Editing a nanobody against a bacterial plasmid stabilization protein

The target, a bacterial plasmid stabilization protein, had this sequence: MAKPVRLRQLAAADLDDASEYYRREAGEQTALDFVDAVERGIKRLRRNPQVGSLRFAYELAIPDLRAWPLERFPDVVFYVITDEEIDVWRVLHTRRDVPATIESPEA

The binder, a nanobody, started as: QVQLQESGGGLVQPGGSLRLSCAASGSISLIHEMGWYRQAPGKQRELVAAITNYGSTKYADSVKGRFTISRDNAKNTVYLQMNSLKPEDTAVYYCTAYLRIIDRSYWGQGTQVTVSS

Modelled complex:
């Protein structure tokens, strides 16, 4: 049974910022394609949440933090699996300093 | 985190026209689809028209050829142009926004449309 997805406030802001970035740099169609890529990535995670890499978990001392790269875009979905939901913390561009920018986005 | 504000409802004679507007605010870049549902007294809420972020539209059979949904991306607003109105179109019309990422729909408060002599 697929778990619901929670999109934390900072993750929603990340998506707004990234969508605007792609629209400004590559046009409206690319911004729409980015949102579609996020939707497809989230659908994949709902089907099988364990597919995300734990490669950042040790480095950041956040043992359950998983990372899933988007198709066709250099952005990564950072999330935690809880008993109730797939909890999306951030969606960050790979050229950002991921360890310095990740923290729990809200209580 | 999407707020929807409908406007444009009212009383109109059969055969007349109305244009409904729905302005979206909040997490608007995440909206996959916006649309209109309606509910007449004693009836189930039904889809009237919807438009995706890519511009694809769909319509209930009962309104095809009479109603047109459109959107203005600059204003984050969708419109429902209702022509050739019939008494059967009388209902409360609700704006909706669907965020596919979290599989959640948001709803406006509704606007009354009354088609009567």
């Amino acid at each position: 049974m697929a778990k619901p997805v929670r999109l934390r406030q900072l993750a929603a802001a990340d998506l707004d910022d990234a969508s605007e970035y792609y629209r400004r740099e590559a046009g409206e169609q690319t911004a729409l394609d980015f949102v579609d890529a996020v939707e497809r990535g989230i659908k994949r995670l709902r089907r099988n949440p364990q597919v995300g890499s734990l490669r950042f978990a040790y480095e950041l001392a956040i043992p359950d933090l998983r990372a899933w790269p988007l198709e066709r875009f250099p952005d990564v979905v950072f999330y935690v699996i809880t008993d109730e939901e797939i909890d999306v913390w951030r969606v960050l561009h790979t050229r950002r300093d991921v360890p310095a920018t990740i923290e729990s986005p809200e209580a | 985190q999407v707020q929807l504000q409908e406007s444009g409802g009212g009383l109109v004679q059969p055969g007349g026209s109305l244009r409904l507007s729905c302005a979206a605010s909040g997490s608007i870049s995440l909206i996959h689809e916006m649309g209109w549902y309606r509910q007449a007294p004693g009836k189930q809420r039904e889809l009237v028209a919807a438009i995706t972020n890519y511009g694809s539209t769909k319509y209930a059979d009962s309104v095809k050829g009479r109603f047109t949904i459109s959107r203005d991306n600059a204003k984050n607003t969708v419109y429902l142009q209702m022509n050739s109105l019939k008494p059967e179109d009388t209902a409360v019309y609700y704006c909706t926004a669907y965020l596919r990422i979290i599989d959640r729909s948001y709803w406006g408060q509704g606007t009354q449309v009354t088609v009567s002599s």

The site was mostly helical. On the target, Asp16, Glu20, Asp33, Asp36 and Glu39 supplied negative charge and Arg46 positive charge, while Leu15, Leu32, Val38 and the strand residues Val5 and Leu7 offered nonpolar surface. The binder's CDR1 loop lay against Leu15 and Asp16, CDR2 against Leu32 and Asp33, and CDR3 against the strand, Val38, Glu39 and Arg46. Numbering runs sequentially along each chain, without an antibody scheme.

All structures and binding changes here were computational predictions, not experimental observations. Each mutant was built on and compared with the baseline, the best design up to that point.

The first mutant was S27N, in CDR1, where the binder's serine only grazed the target's Ala12 and Asp16. It came out ahead in the prediction and became the baseline. Asn27 hydrogen-bonded to Asp16, so the longer side chain probably helped by reaching a surface that serine had hardly engaged.

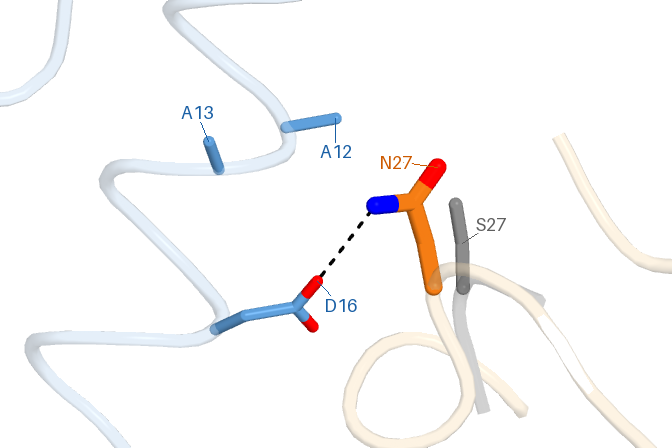
S27N near the target's Ala12, Ala13 and Asp16, with the old side chain gray, the new one orange and target residues blue. Here and below, any dashes link polar atoms that lie close in one sampled model; the discussion ignores those that don't recur across predictions.

D103Y changed a CDR3 aspartate that had formed a salt bridge with the target's Arg46 in the starting design but now just brushed it. Predicted affinity fell steeply. Tyr103 packed against Arg46, yet the ring was apparently a poor substitute for a small, negative side chain beside that positive charge.

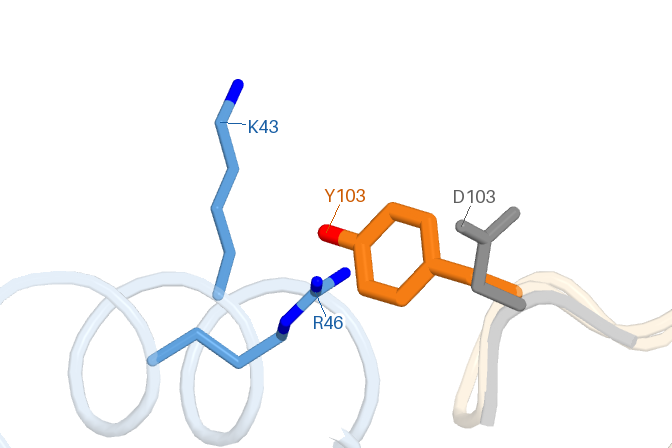
D103Y with the target's Lys43 and Arg46.

S29G/I101L altered two loops. The binder's Ser29 had rested on the target's Asp16, and Ile101 on Leu7, Val38 and Glu39. The pair was predicted to be very damaging. No reliable pose emerged, so the contacts offered no explanation. Glycine may have loosened CDR1, or leucine may have fitted badly in CDR3.

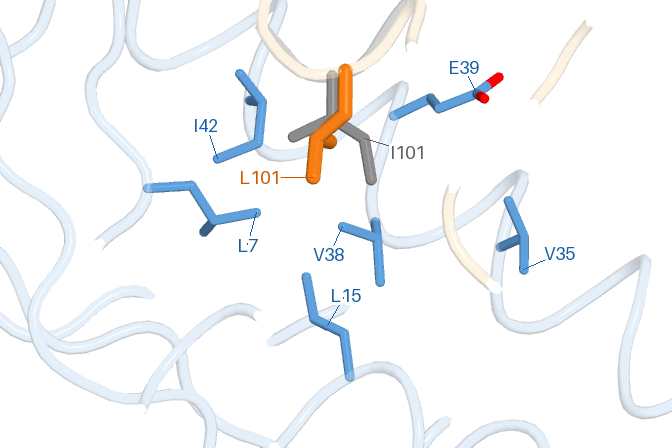
I101L among the target's Leu7, Leu15, Val35, Val38, Glu39 and Ile42.

R100L replaced a CDR3 arginine that packed against the target's Glu39, though their initial salt bridge was absent from this baseline. The result was a large predicted gain, and the edit was kept. Leu100 still packed on Glu39. The binder's Ile101 gained a backbone hydrogen bond to Arg46, while its Gln1 lost a bond to the Leu7 backbone. Removing a long, positive side chain may have let the loop settle nearer Arg46.

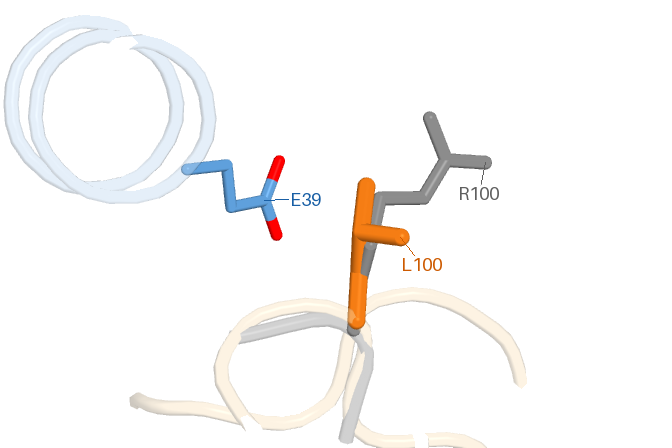
R100L beside the target's Glu39.

D103W returned to the binder aspartate at the edge of the target's Arg46. This mutant came out far behind in the prediction. It could not be placed with confidence, but together with the tyrosine result it suggested that trading this acid for a bulky aromatic ring suited the site poorly.

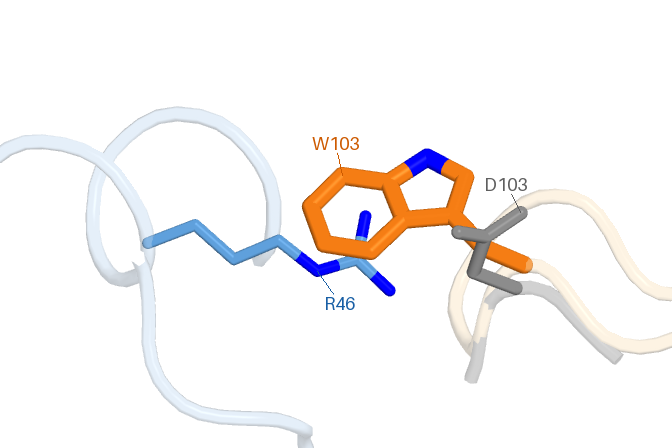
D103W laid onto the baseline's pose, beside the target's Arg46.

In S29N/I101L, the binder's serine had packed on the target's Asp16, while its isoleucine had touched Leu7, Val38 and Glu39 and bonded to Arg46 through its backbone. Predicted affinity fell. Asn29 hydrogen-bonded to Asp16, Glu20 and Arg23 and packed on Asp16 and Ser19. Leu101 kept Val38 and Glu39 and reached Ile42, but lost Leu7 and Arg46. Those losses may have outweighed the new bonds, although neither edit was tested alone.

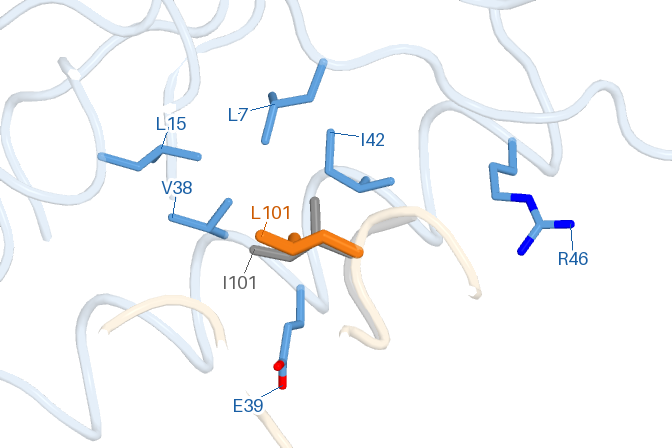
I101L with the target's Leu7, Val38, Glu39, Ile42 and Arg46.

L30F enlarged the CDR1 leucine that lay against the target's Leu15. The edit was expected to hurt. Phe30 touched Leu15, Phe34, Val35 and Val38, and the binder's Ile101 picked up Ile42. The added contacts did not explain the loss, though a rigid ring might have strained the fit.

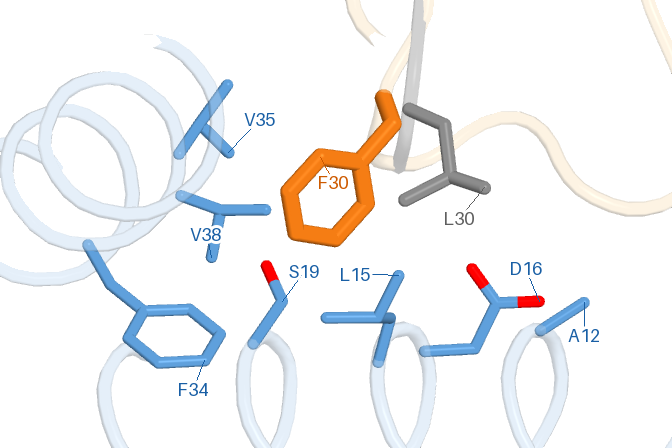
L30F near the target's Leu15, Phe34, Val35 and Val38.

N53Y changed the CDR2 asparagine that packed on the target's Leu32. The predicted loss was large. With no trustworthy pose, the cause remained uncertain, but there may have been too little room for tyrosine against the helix.

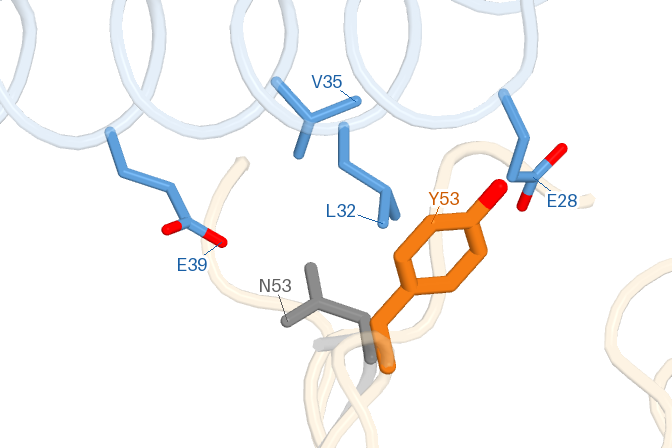
N53Y laid onto the baseline's pose, near the target's Glu28, Leu32, Val35 and Glu39.

L100E/I102V edited CDR3 twice, where the leucine had packed on the target's Glu39 and the isoleucine on Val5 and Leu7. The pair was predicted to be tolerated, with little net change, and the baseline stayed. Glu100 packed close to the like-charged Glu39, but formed a salt bridge with Lys43 and a backbone hydrogen bond to Arg46. The shorter Val102 retained only Leu7. The gains and costs may have roughly cancelled.

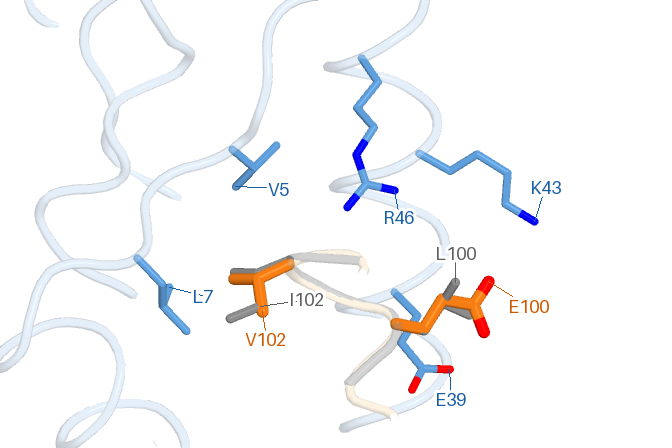
L100E/I102V with the target's Val5, Leu7, Glu39, Lys43 and Arg46.

N27S/H32K combined two CDR1 edits. The binder's Asn27 had hydrogen-bonded to the target's Asp16, and its His32 had both bonded to and packed on Glu39. Predicted affinity dropped sharply. Ser27 again made only glancing contact, while Lys32 formed salt bridges with Asp36 and Glu39. The binder's Ser29 gained a bond to Asp16, and Tyr54 exchanged its bond to the target's Leu32 backbone for one to Asp36. Undoing S27N plausibly contributed, but this mutant could not separate the two edits.

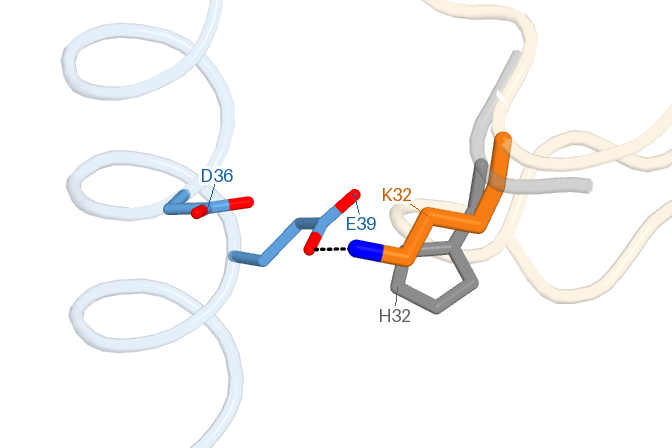
H32K beside the target's Asp36 and Glu39.

H32K was then made alone, again replacing the histidine that bonded to and packed on the target's Glu39. It was predicted to be highly damaging. The same salt bridges and shifts at the binder's Ser29 and Tyr54 appeared, and Ile101 lost its backbone bond to Arg46. Lysine thus accounted for a large predicted loss by itself, perhaps because accommodating it disturbed the other loops.

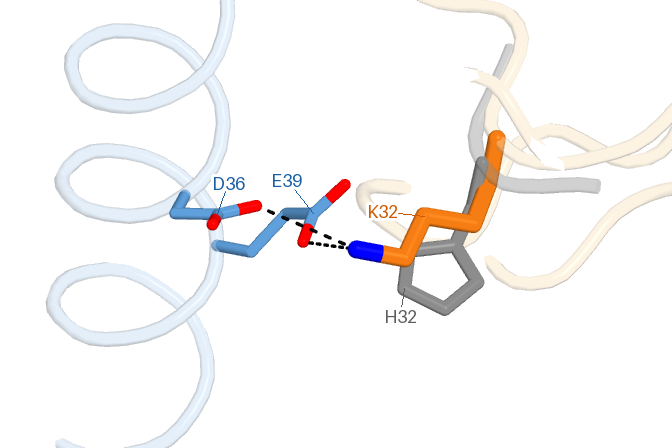
H32K as a single edit, with the target's Asp36 and Glu39.

Y54L replaced a CDR2 tyrosine that packed on the target's Leu32 and hydrogen-bonded to that residue's backbone and to Asp33. The mutant came out behind in the prediction. Leu54 preserved the packing but neither bond, suggesting that this position needed a polar group as well as bulk.

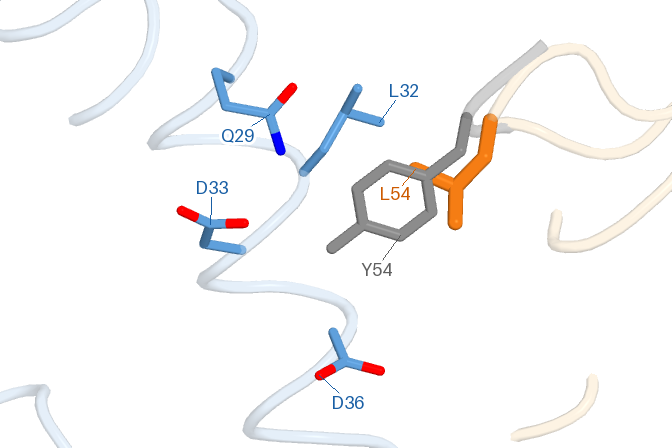
Y54L near the target's Gln29, Leu32, Asp33 and Asp36.

L100I/I102V changed the CDR3 residues lying on the target's Glu39 and on Val5 and Leu7, respectively. This gave a predicted loss. Ile100 packed on Glu39 and made a backbone bond to Arg46, while Val102 again lost Val5. That missing contact, without the salt bridge Glu100 had supplied, was one possible cause. Isoleucine's branching near the backbone was another.

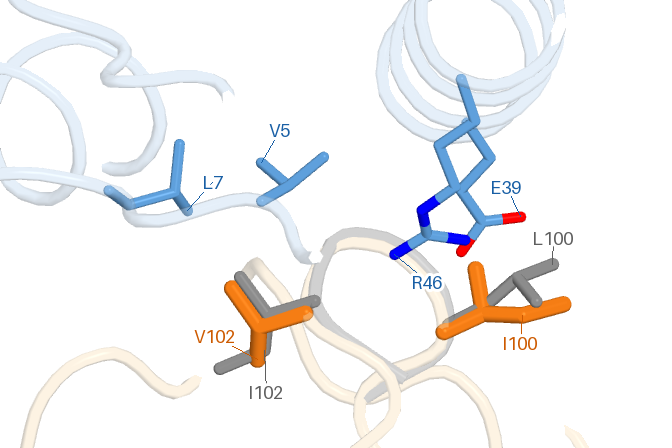
L100I/I102V with the target's Val5, Leu7, Glu39 and Arg46.

L30I swapped the binder leucine on the target's Leu15 for its isomer. The edit was expected to hurt substantially. Ile30 kept Leu15 and added Val35, while the binder's Tyr54 lost its bond to Asp33. These modest changes hardly explained so large an effect, but as with phenylalanine, shape seemed to matter beyond hydrophobicity.

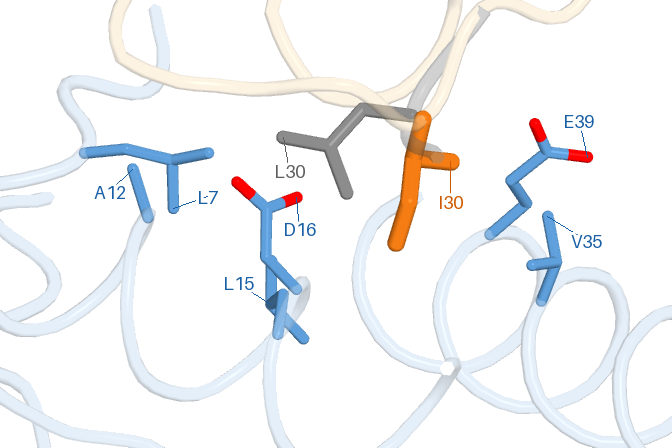
L30I near the target's Leu15, Asp16 and Val35.

S29N/Y54R changed the CDR1 serine resting on the target's Asp16 and the CDR2 tyrosine that engaged Leu32 and Asp33. Predicted affinity rose, and both edits joined S27N and R100L in the baseline. Asn29 again hydrogen-bonded to Asp16, Glu20 and Arg23, and packed on Asp16, Ser19 and Glu20. Arg54 kept the Leu32 packing and formed salt bridges with Asp33 and Asp36. Both looked well matched to these polar patches, but the credit could not be divided.

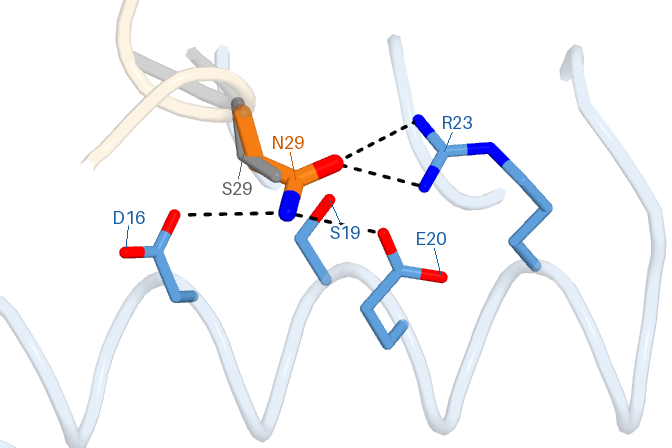
S29N with the target's Asp16, Ser19, Glu20 and Arg23.

R54L replaced that binder arginine, which lay on the target's Leu32 and paired with Asp33 and Asp36. The prediction put this mutant behind. Leu54 retained only the packing. The binder's His32 gained packing on Glu39, but Asn29 lost its backbone bond to Asp16 and its packing on Glu20. Leucine had now trailed both tyrosine and arginine, probably because it could not engage the aspartates.

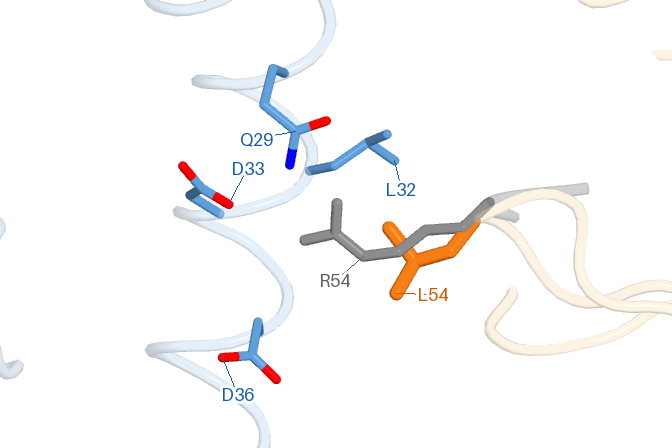
R54L near the target's Gln29, Leu32, Asp33 and Asp36.

In L30K/R54H, the binder's leucine had packed on the target's Ala12 and Leu15, and its arginine had contacted Leu32, Asp33 and Asp36. A large predicted loss followed. The pose was too uncertain to interpret. Lysine brought charge to a nonpolar patch, and histidine is shorter than arginine and usually neutral, so either could have contributed.

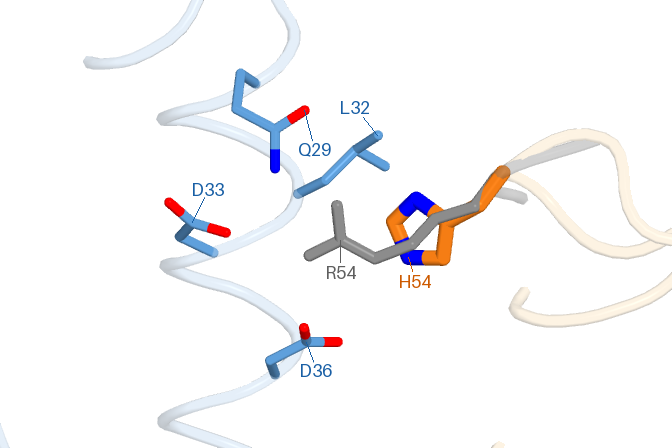
R54H laid onto the baseline's pose, near the target's Gln29, Leu32, Asp33 and Asp36.

N27Y replaced the binder asparagine that hydrogen-bonded to the target's Asp16. Predicted affinity was essentially unchanged, and asparagine was retained. Tyr27 packed on Ala12, Ala13 and Asp16. The binder's Ile28 and Asn29 gained backbone-mediated bonds with Asp16, while Asn29 lost Glu20. Packing and local rearrangement apparently made up for the missing bonds.

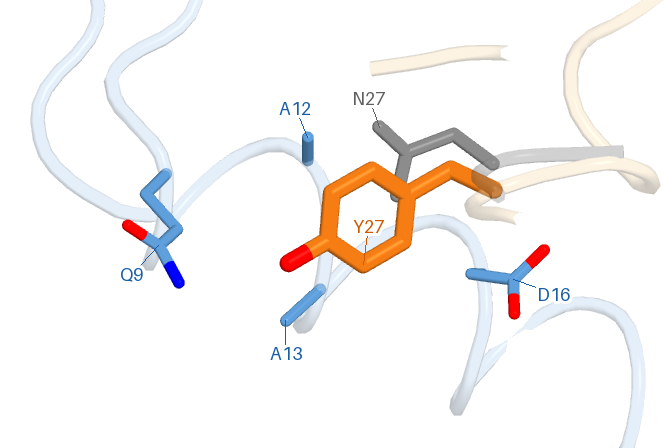
N27Y with the target's Gln9, Ala12, Ala13 and Asp16.

L30E put an acid in place of the binder leucine that touched the target's Ala12 and Leu15. It was predicted to be severely damaging. Glu30 still packed on Leu15 but sat close to the like-charged Asp16, and the binder's Asn29 lost its backbone bond to Asp16 and its packing on Asp16 and Glu20. Repulsion probably unsettled CDR1, and a new backbone bond from Leu100 to Arg46 did not compensate.

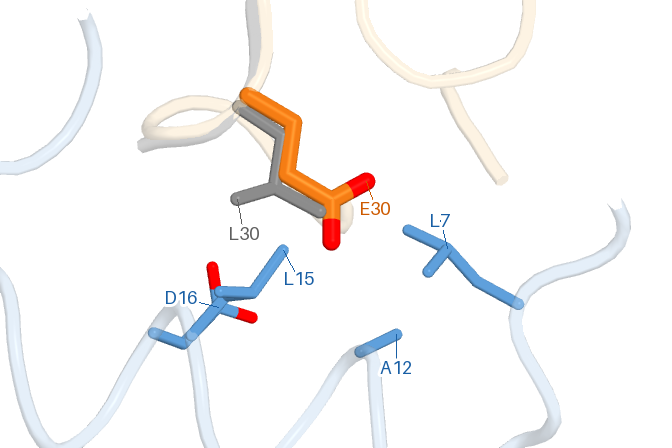
L30E near the target's Leu7, Ala12, Leu15 and Asp16.

The best design overall carried S27N/S29N/Y54R/R100L. It came out far ahead of the start in the prediction, with a confidently modelled interface and this sequence: QVQLQESGGGLVQPGGSLRLSCAASGNINLIHEMGWYRQAPGKQRELVAAITNRGSTKYADSVKGRFTISRDNAKNTVYLQMNSLKPEDTAVYYCTAYLLIIDRSYWGQGTQVTVSS

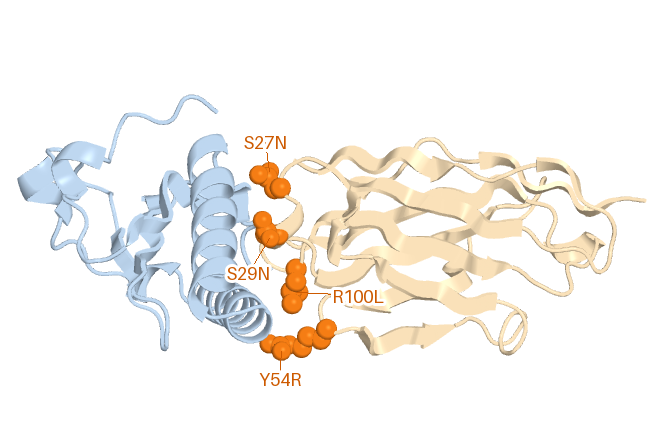
The whole final complex, with the target pale blue, the binder pale orange and side chains that differ from the start as orange spheres.

In CDR1, the predictions favored a side chain at position 27 large enough to engage the target's Asp16, whether asparagine or tyrosine. Asn29 suited Asp16, Glu20 and Arg23, although its gain appeared only together with Y54R. Leucine was preferred at position 30, against the target's Leu15, and histidine over lysine at position 32, against Glu39.

In CDR2, they favored keeping Asn53 on the target's Leu32, with a long side chain at position 54 that could both pack there and bond to the nearby aspartates. In CDR3, they favored leucine over arginine at position 100, with glutamate tolerated alongside I102V. They also supported keeping Asp103 near Arg46 and, less firmly because neither was edited alone, Ile101 and Ile102 on the nonpolar patch around Leu7.

The changes to avoid were aromatic rings at binder positions 53 and 103, charge or altered shape at 30, lysine at 32 and leucine at 54. Extra contacts, even salt bridges, were no guarantee of a predicted gain.